Lys21 is the residue to know first at this site: a long, positively charged side chain on a helix, with binder residues from all three loops gathered around it. It belongs to the target, the HTH lysR-type domain-containing protein from Pararhodobacter oceanensis. LysR-type proteins are bacterial transcription regulators that grip DNA through a helix-turn-helix domain like this one. Everything here, structures and binding effects alike, is computed: sensible guesses, not laboratory measurements.

Target sequence: MNDAQRDYDIARLRTFVAIVKTGDLQAAAEQLKTSHAQVSVRLRSLEDHWGVELFKRTPSGMILTAAGAALLPKARAILAESNPNPIRKRHDPGG

The binder is a nanobody, which meets its target through three loops, CDR1 to CDR3. Both chains are numbered sequentially along the sequences shown, so nanobody numbers may differ from standard antibody schemes.

Starting binder sequence: QVQLQESGGGLVQAGGSLRVSCAASGRTSSIAATAWFRQAPGKEREFLAAMYRSGTTEYGDSVRGRFTISRDYAKNSVDLQLDGLRPEDTAVYYCAALRPDRYGLREEDFAYWGQGTQVTVSS

Folding the sequences together gives this model.
Amino acid sequence: MNDAQRDYDIARLRTFVAIVKTGDLQAAAEQLKTSHAQVSVRLRSLEDHWGVELFKRTPSGMILTAAGAALLPKARAILAESNPNPIRKRHDPGG
Amino acid sequence: QVQLQESGGGLVQAGGSLRVSCAASGRTSSIAATAWFRQAPGKEREFLAAMYRSGTTEYGDSVRGRFTISRDYAKNSVDLQLDGLRPEDTAVYYCAALRPDRYGLREEDFAYWGQGTQVTVSS
Repeated sequence: MNDAQRDYDIARLRTFVAIVKTGDLQAAAEQLKTSHAQVSVRLRSLEDHWGVELFKRTPSGMILTAAGAALLPKARAILAESNPNPIRKRHDPGG
Repeated sequence: QVQLQESGGGLVQAGGSLRVSCAASGRTSSIAATAWFRQAPGKEREFLAAMYRSGTTEYGDSVRGRFTISRDYAKNSVDLQLDGLRPEDTAVYYCAALRPDRYGLREEDFAYWGQGTQVTVSS
């Protein structure tokens, strides 16, 4: 798996978890510092990949389906292993 | 920026029930999840349950079916109902708040902690 594919997979999982945390696509977008449209695209992409709906939209917000509830602990485990450190380790012995 | 205060601990007989509450103040809109942990003397802090801002809940394996996490909107608190208590449930119970930029439920992912409330279960 190349770095671009891994970064995209992580972005989709972060988006999924952000929706779980906030219950709302717009709030998830604000948390992720991205657009509502991008959140929607990432969610649809993830649902297409799994072939299932992960959320139901209700008047009170986004609610996990059974498939979404099954994904949540896996998503968190993957994201915990994807430590944002090292962002980069640049060491310039300048002297 | 967020302050958490547990309450509701005390002494209870085995088989009894107790409700502990976690009241939050300050920038509470920044809390992504409120979780309950416990720590018995000489043991590691153990995850019990979490309530996400969305209302989604998760439970630790050791307490599934006996403890129930809920939100009290009037008190702006996240409560843990402790049923079927046993002497081994004796511990300090802590609430903790997860920041929006965290995605895990490990102890280190929680930025704010209460001081704890003691629950003692006598036989």

Around Lys21 the site is mixed. Val17, Val20, Leu72 and Leu79 offer greasy surface on helices, and Leu64 adds more from a strand. Arg14 and Arg76 add positive charge. In the starting pose, CDR2 covers Val20, Lys21 and Leu72, while CDR3 reaches Arg14, Val17, Arg76 and Leu79.

Round 1 makes two mutations, Ser54Asp in CDR2 and Tyr103Glu in CDR3. The Ser54 side chain hydrogen-bonds to the backbone of target Val20, and its backbone pairs with that of Lys21. Tyr103 lies against Arg14, Val17 and Leu79. The modeled complex suggests that the pair loosens binding compared with the best design so far, which is still the start. Neither new residue settles into a dependable position. A likely reason is that glutamate puts a charge where tyrosine had offered a ring to Val17 and Leu79, though the two mutations can't be separated.

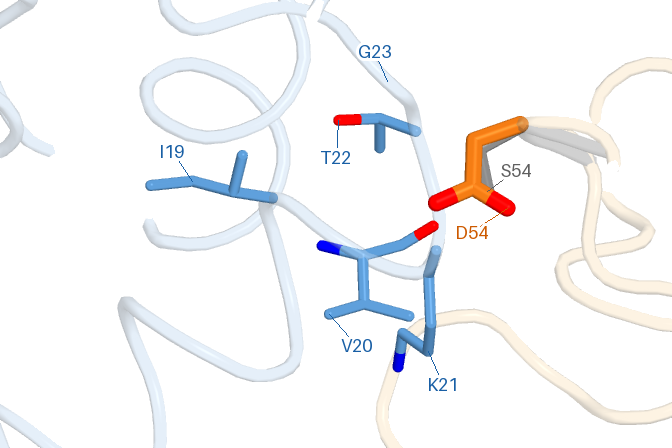
Ser54Asp, with the variant laid onto the earlier design's pose, beside target residues Val20, Lys21 and Gly23. Throughout, dashed lines are the polar contacts of just the one model drawn; the text goes by what most predictions agree on, which may be fewer bonds.

Round 2 returns to the start and pairs Glu58Pro in CDR2 with Leu98Val in CDR3. Glu58 forms a salt bridge with target Arg76 and touches Leu72; Leu98 only grazes Lys21. In this model, the double mutant appears to be worse at binding the target, so the start stays. The new contacts can't be read with confidence. Proline has no charge to offer Arg76, which may account for much of the predicted loss.

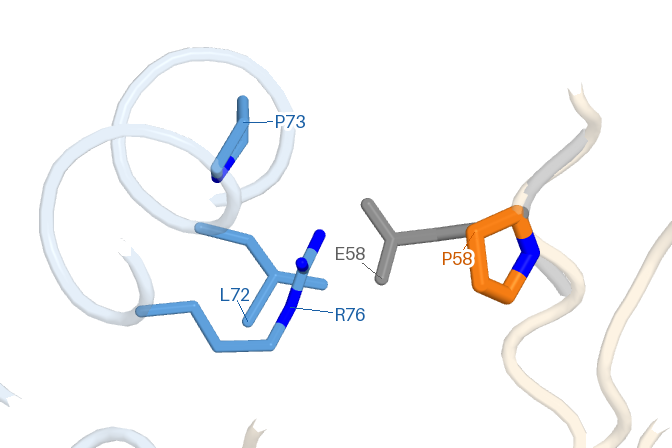
Glu58Pro, with the variant laid onto the earlier design's pose, beside target residues Leu72, Pro73 and Arg76.

Round 3 changes two CDR3 residues of the same design, Tyr103Asp and Leu105Val. Tyr103 has the contacts described in round 1, and Leu105 rests on target Arg76. The pair is worth a look, because it is predicted to impair binding; the start carries on. No reliable placement emerges for either residue. Aspartate, small and charged, is probably a poor stand-in for a tyrosine ring beside Val17 and Leu79, but valine's share is unknown.

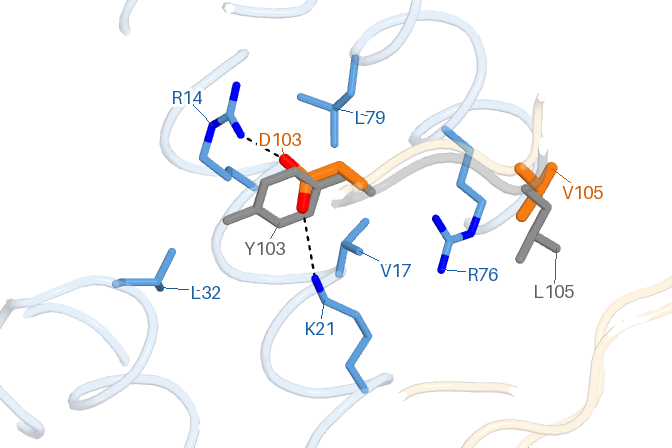
Tyr103Asp and Leu105Val, beside target residues Arg14, Val17, Arg76 and Leu79.

Round 4 keeps Leu105Val but combines it with Pro100Tyr, also in CDR3. Pro100 touches target Gln31, and its backbone hydrogen-bonds to Lys21. The predicted effect of this pair on binding is unfavorable, and the start remains in place. Again the model gives no trustworthy position for the new side chains. Tyrosine is far bulkier than proline and may not fit there, though the valine could be equally to blame.

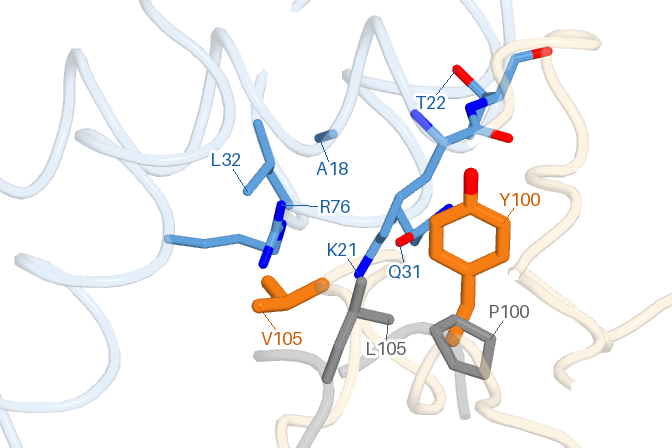
Pro100Tyr and Leu105Val, with the variant laid onto the earlier design's pose, beside target residues Lys21, Gln31 and Arg76.

Round 5 makes a single mutation, Leu105Phe, at the CDR3 position that rests on Arg76. Scoring Leu105Phe suggests much better binding to the target, and it becomes the best design so far. Phe105 still rests on Arg76. Nearby, the backbone of Tyr103 picks up a hydrogen bond to Arg76, while Tyr103 gives up its contact with Arg14. An aromatic ring often sits well against a positively charged arginine, which probably explains part of the gain.

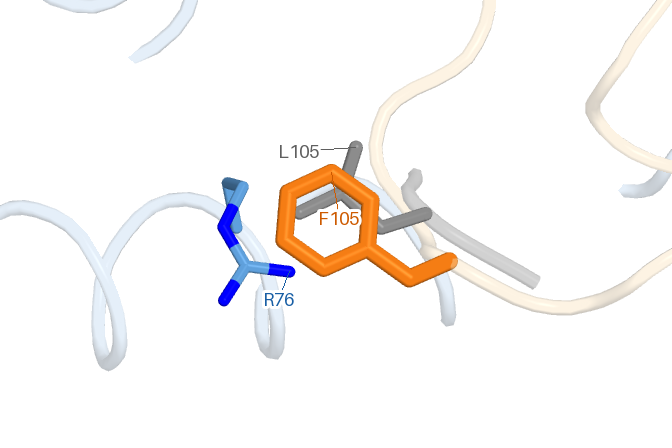
Leu105Phe, with the old binder laid onto the new pose, beside target residue Arg76.

Round 6 builds on the Phe105 design and tests Ser54Ala in CDR2. Ser54 still has its side-chain hydrogen bond to the backbone of Val20 and its backbone pairing with Lys21. Where Ser54Ala is made, this binder's predicted affinity slips, and the mutation is dropped. Ala54 makes only glancing contact with Val20, Lys21 and Gly23. Alanine lacks the hydroxyl that serine used, so the lost hydrogen bond is the likely cost.

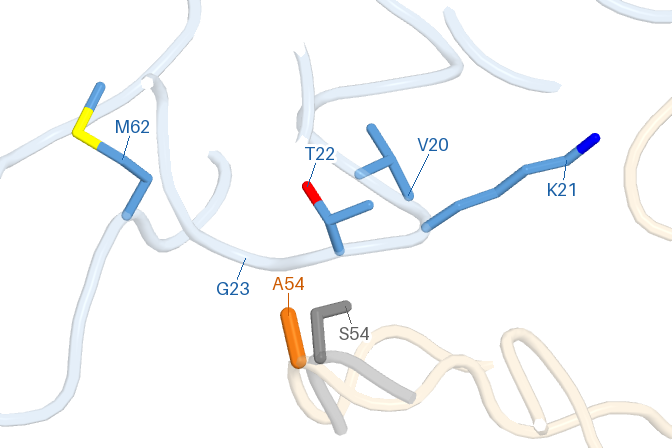
Ser54Ala, beside target residues Val20, Lys21 and Gly23.

Round 7 changes two CDR2 residues, Tyr52Phe and Glu58Tyr. Tyr52 covers Val20 and Lys21; Glu58 touches Leu72 and holds its salt bridge with Arg76. The modeled complex suggests that the pair loosens binding greatly compared with the best design so far, which is unchanged. Neither replacement has a dependable pose. Losing the negative charge opposite Arg76 is a plausible cause, but what phenylalanine does at 52 can't be told from this pair.

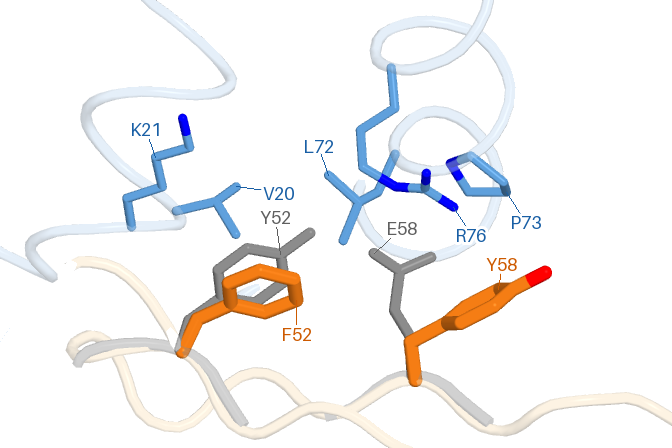
Tyr52Phe and Glu58Tyr, with the variant laid onto the earlier design's pose, beside target residues Val20, Lys21, Leu72 and Arg76.

Round 8 tries Tyr103Gly alone. In the Phe105 design, Tyr103 covers Val17, Leu79, Ala80 and Asn83, and its backbone hydrogen-bonds to Arg76. In this model, Tyr103Gly appears to leave the binder far worse at binding the target, and the mutation is not kept. The glycine's position is too uncertain to describe. Since it has no side chain, it presumably leaves the greasy patch around Val17 and Leu79 uncovered.

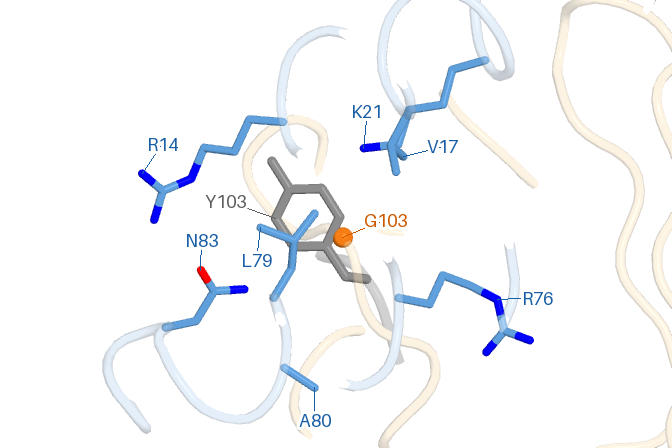
Tyr103Gly, beside target residues Val17, Arg76, Leu79 and Ala80.

Round 9 moves to CDR1 with Ala32Tyr and Ala33Val. Ala32 only brushes Lys21, and Ala33 has no steady contact with the target. The pair is worth a look, because it is predicted to improve binding; both mutations are carried forward. Tyr32 now covers Lys21 and Thr22, Val33 reaches Lys21, and Tyr52 gains contact with Leu72. The larger side chains probably help by covering more of the target, though this round can't divide the credit.

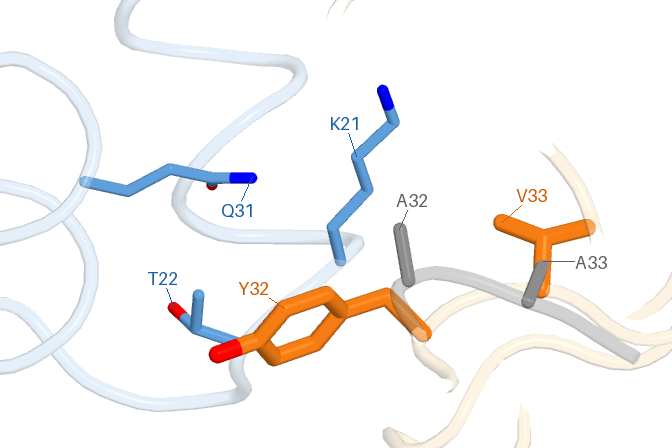
Ala32Tyr and Ala33Val, beside target residues Lys21, Thr22 and Gln31.

Round 10 mutates one of those new residues, Tyr32Gly, and leaves Val33 in place. Tyr32 touches Lys21 and Thr22. The predicted effect of Tyr32Gly on binding is unfavorable, so Tyr32 stays. Gly32 hardly reaches Lys21, and a new backbone hydrogen bond from binder Asp101 to target Asn83 doesn't make up the difference. The likely loss is the tyrosine's cover over Lys21 and Thr22.

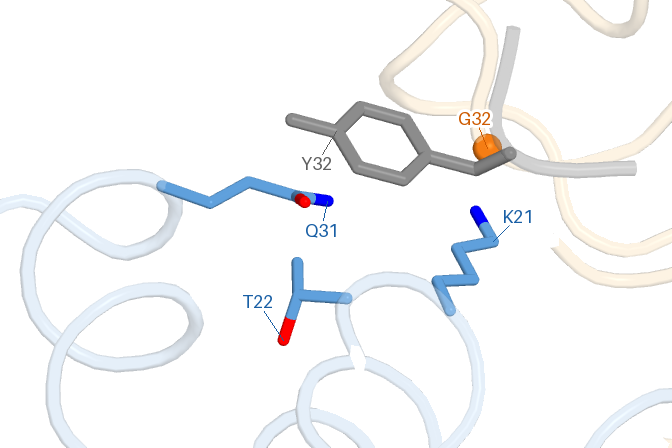
Tyr32Gly, beside target residues Lys21, Thr22 and Gln31.

Round 11 pairs Tyr103Trp with Glu108Ile, both in CDR3. Tyr103 touches Val17 and Leu79 and keeps its backbone hydrogen bond to Arg76; Glu108 has no steady contact. Scoring the pair suggests poorer binding to the target, and neither mutation is kept. Trp103 actually touches more residues, Arg14, Val17, Lys21 and Leu79, but the backbone hydrogen bond to Arg76 is gone. That loss may matter, although Ile108, still without steady contact, could also contribute.

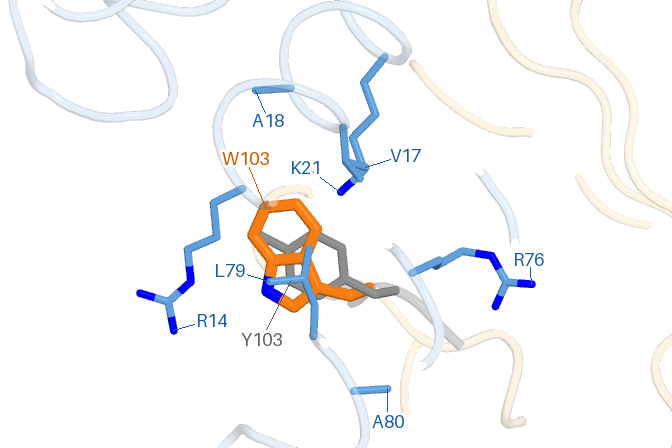
Tyr103Trp, beside target residues Arg14, Val17, Lys21, Arg76 and Leu79.

Round 12 tests Tyr32Phe, which removes only the hydroxyl from the CDR1 tyrosine over Lys21 and Thr22. Where Tyr32Phe is made, this binder's predicted affinity is about the same, and the design with Tyr32 is retained. Phe32 touches the same two residues. The ring seems to do the work here, with little need for the hydroxyl.

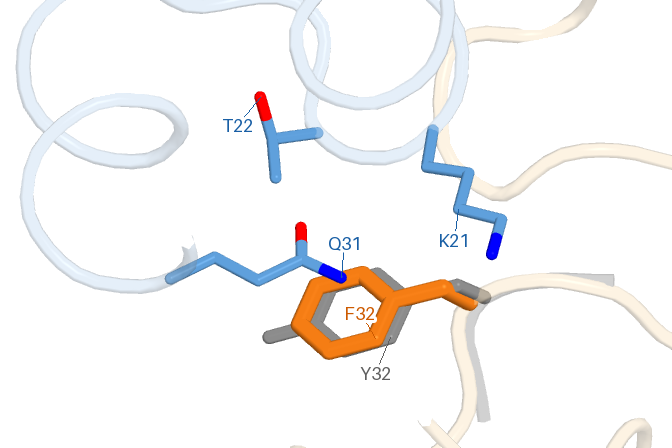
Tyr32Phe, beside target residues Lys21, Thr22 and Gln31.

Round 13 tries Phe105Ile in CDR3, where Phe105 rests on Arg76. The modeled complex suggests that Phe105Ile loosens binding greatly, so phenylalanine stays. Ile105 still touches Arg76, but the whole pose shifts and Tyr103 loses its backbone hydrogen bond to Arg76. Isoleucine is greasy but not aromatic, which may be why it can't replace the ring.

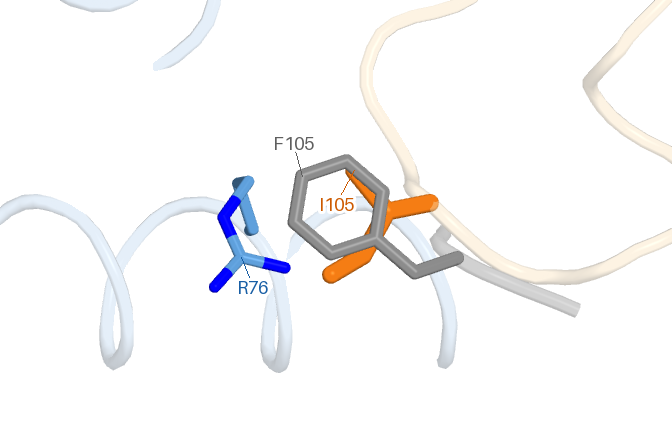
Phe105Ile, beside target residue Arg76.

Round 14 combines Arg102Gly and Tyr103Asn in CDR3. Arg102 hydrogen-bonds to Lys21 through its backbone; Tyr103 covers Val17 and Leu79 and makes its backbone hydrogen bond to Arg76. In this model, the pair appears to leave the binder far worse at binding the target, and it is set aside. Gly102 keeps the backbone bond to Lys21, while Asn103 touches only Leu79. The smaller, polar asparagine is the likelier problem, though the pair doesn't prove it.

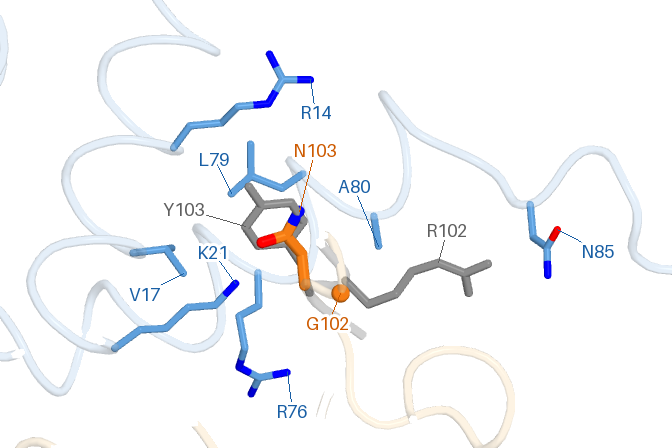
Arg102Gly and Tyr103Asn, beside target residues Val17, Lys21, Arg76 and Leu79.

Round 15 joins Thr56Val in CDR2 with Arg102Tyr in CDR3. Thr56 touches Val20 and Leu64, and Arg102 again meets Lys21 through its backbone. The pair is worth a look, because it is predicted to improve binding, and both mutations are carried forward. The listed contacts are the same as before, so they don't explain the gain. One possibility is that removing arginine's positive charge near Lys21 eases repulsion, but valine may deserve some or all of the credit.

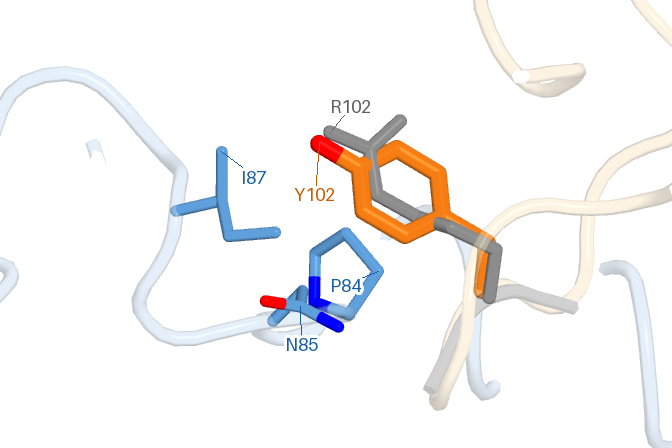
Arg102Tyr, beside target residues Pro84, Asn85 and Ile87.

Round 16 tests Tyr52Arg in CDR2. Tyr52 covers Val20, Lys21 and Leu72. The predicted effect of Tyr52Arg on binding is strongly unfavorable, and the mutation is rejected. The arginine has no dependable pose. It brings a positive charge close to Lys21 and gives up an aromatic ring, so repulsion is a reasonable guess.

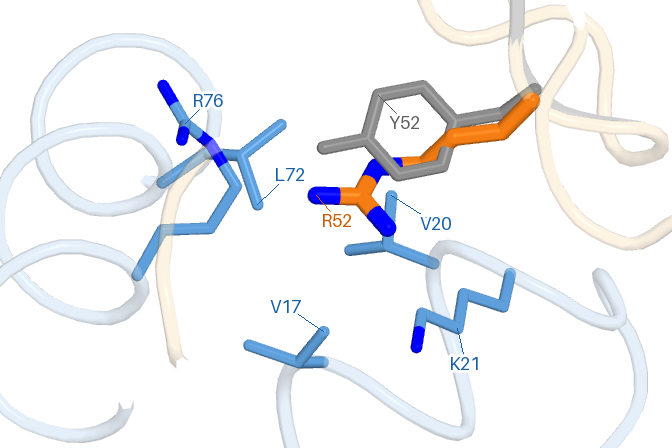
Tyr52Arg, with the variant laid onto the earlier design's pose, beside target residues Val20, Lys21, Leu72 and Arg76.

The best design overall is therefore the one from round 15, carrying Ala32Tyr, Ala33Val, Thr56Val, Arg102Tyr and Leu105Phe. Its predicted binding is far better than the start's.

Final binder sequence: QVQLQESGGGLVQAGGSLRVSCAASGRTSSIYVTAWFRQAPGKEREFLAAMYRSGVTEYGDSVRGRFTISRDYAKNSVDLQLDGLRPEDTAVYYCAALRPDYYGFREEDFAYWGQGTQVTVSS

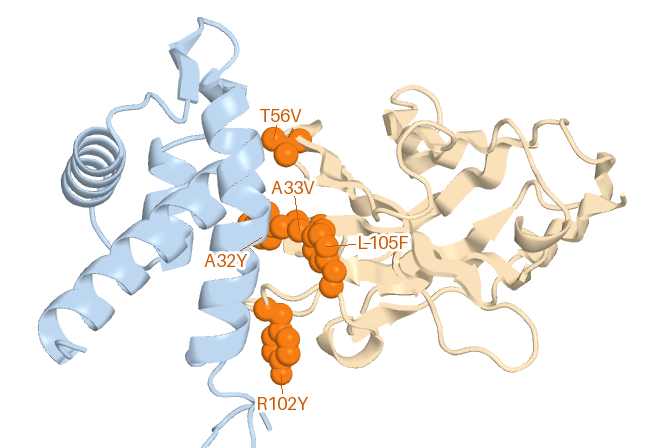
The whole final complex, with the target pale blue, the binder pale orange and the side chains that differ from the start as orange spheres.

What this target wants, as far as the predictions go, is aromatic cover over a greasy, positively charged surface. At 103 they favor tyrosine: glycine alone is far worse, and aspartate, glutamate, asparagine and tryptophan all lose in pairs. At 105 they favor phenylalanine against Arg76, over both leucine and isoleucine; valine was tried only in losing pairs. Position 32 wants an aromatic ring, tyrosine or phenylalanine, over Lys21 and Thr22.

In CDR2, Tyr52 should not become arginine, and Ser54 is best kept for its hydrogen bond to Val20. Glu58 looks valuable for its negative charge opposite Arg76, though its replacements were tested only in pairs. Val33, Val56 and Tyr102 belong to the best design, but none has been tested alone. The main things to avoid are extra positive charge near Lys21 and small or charged side chains at 103.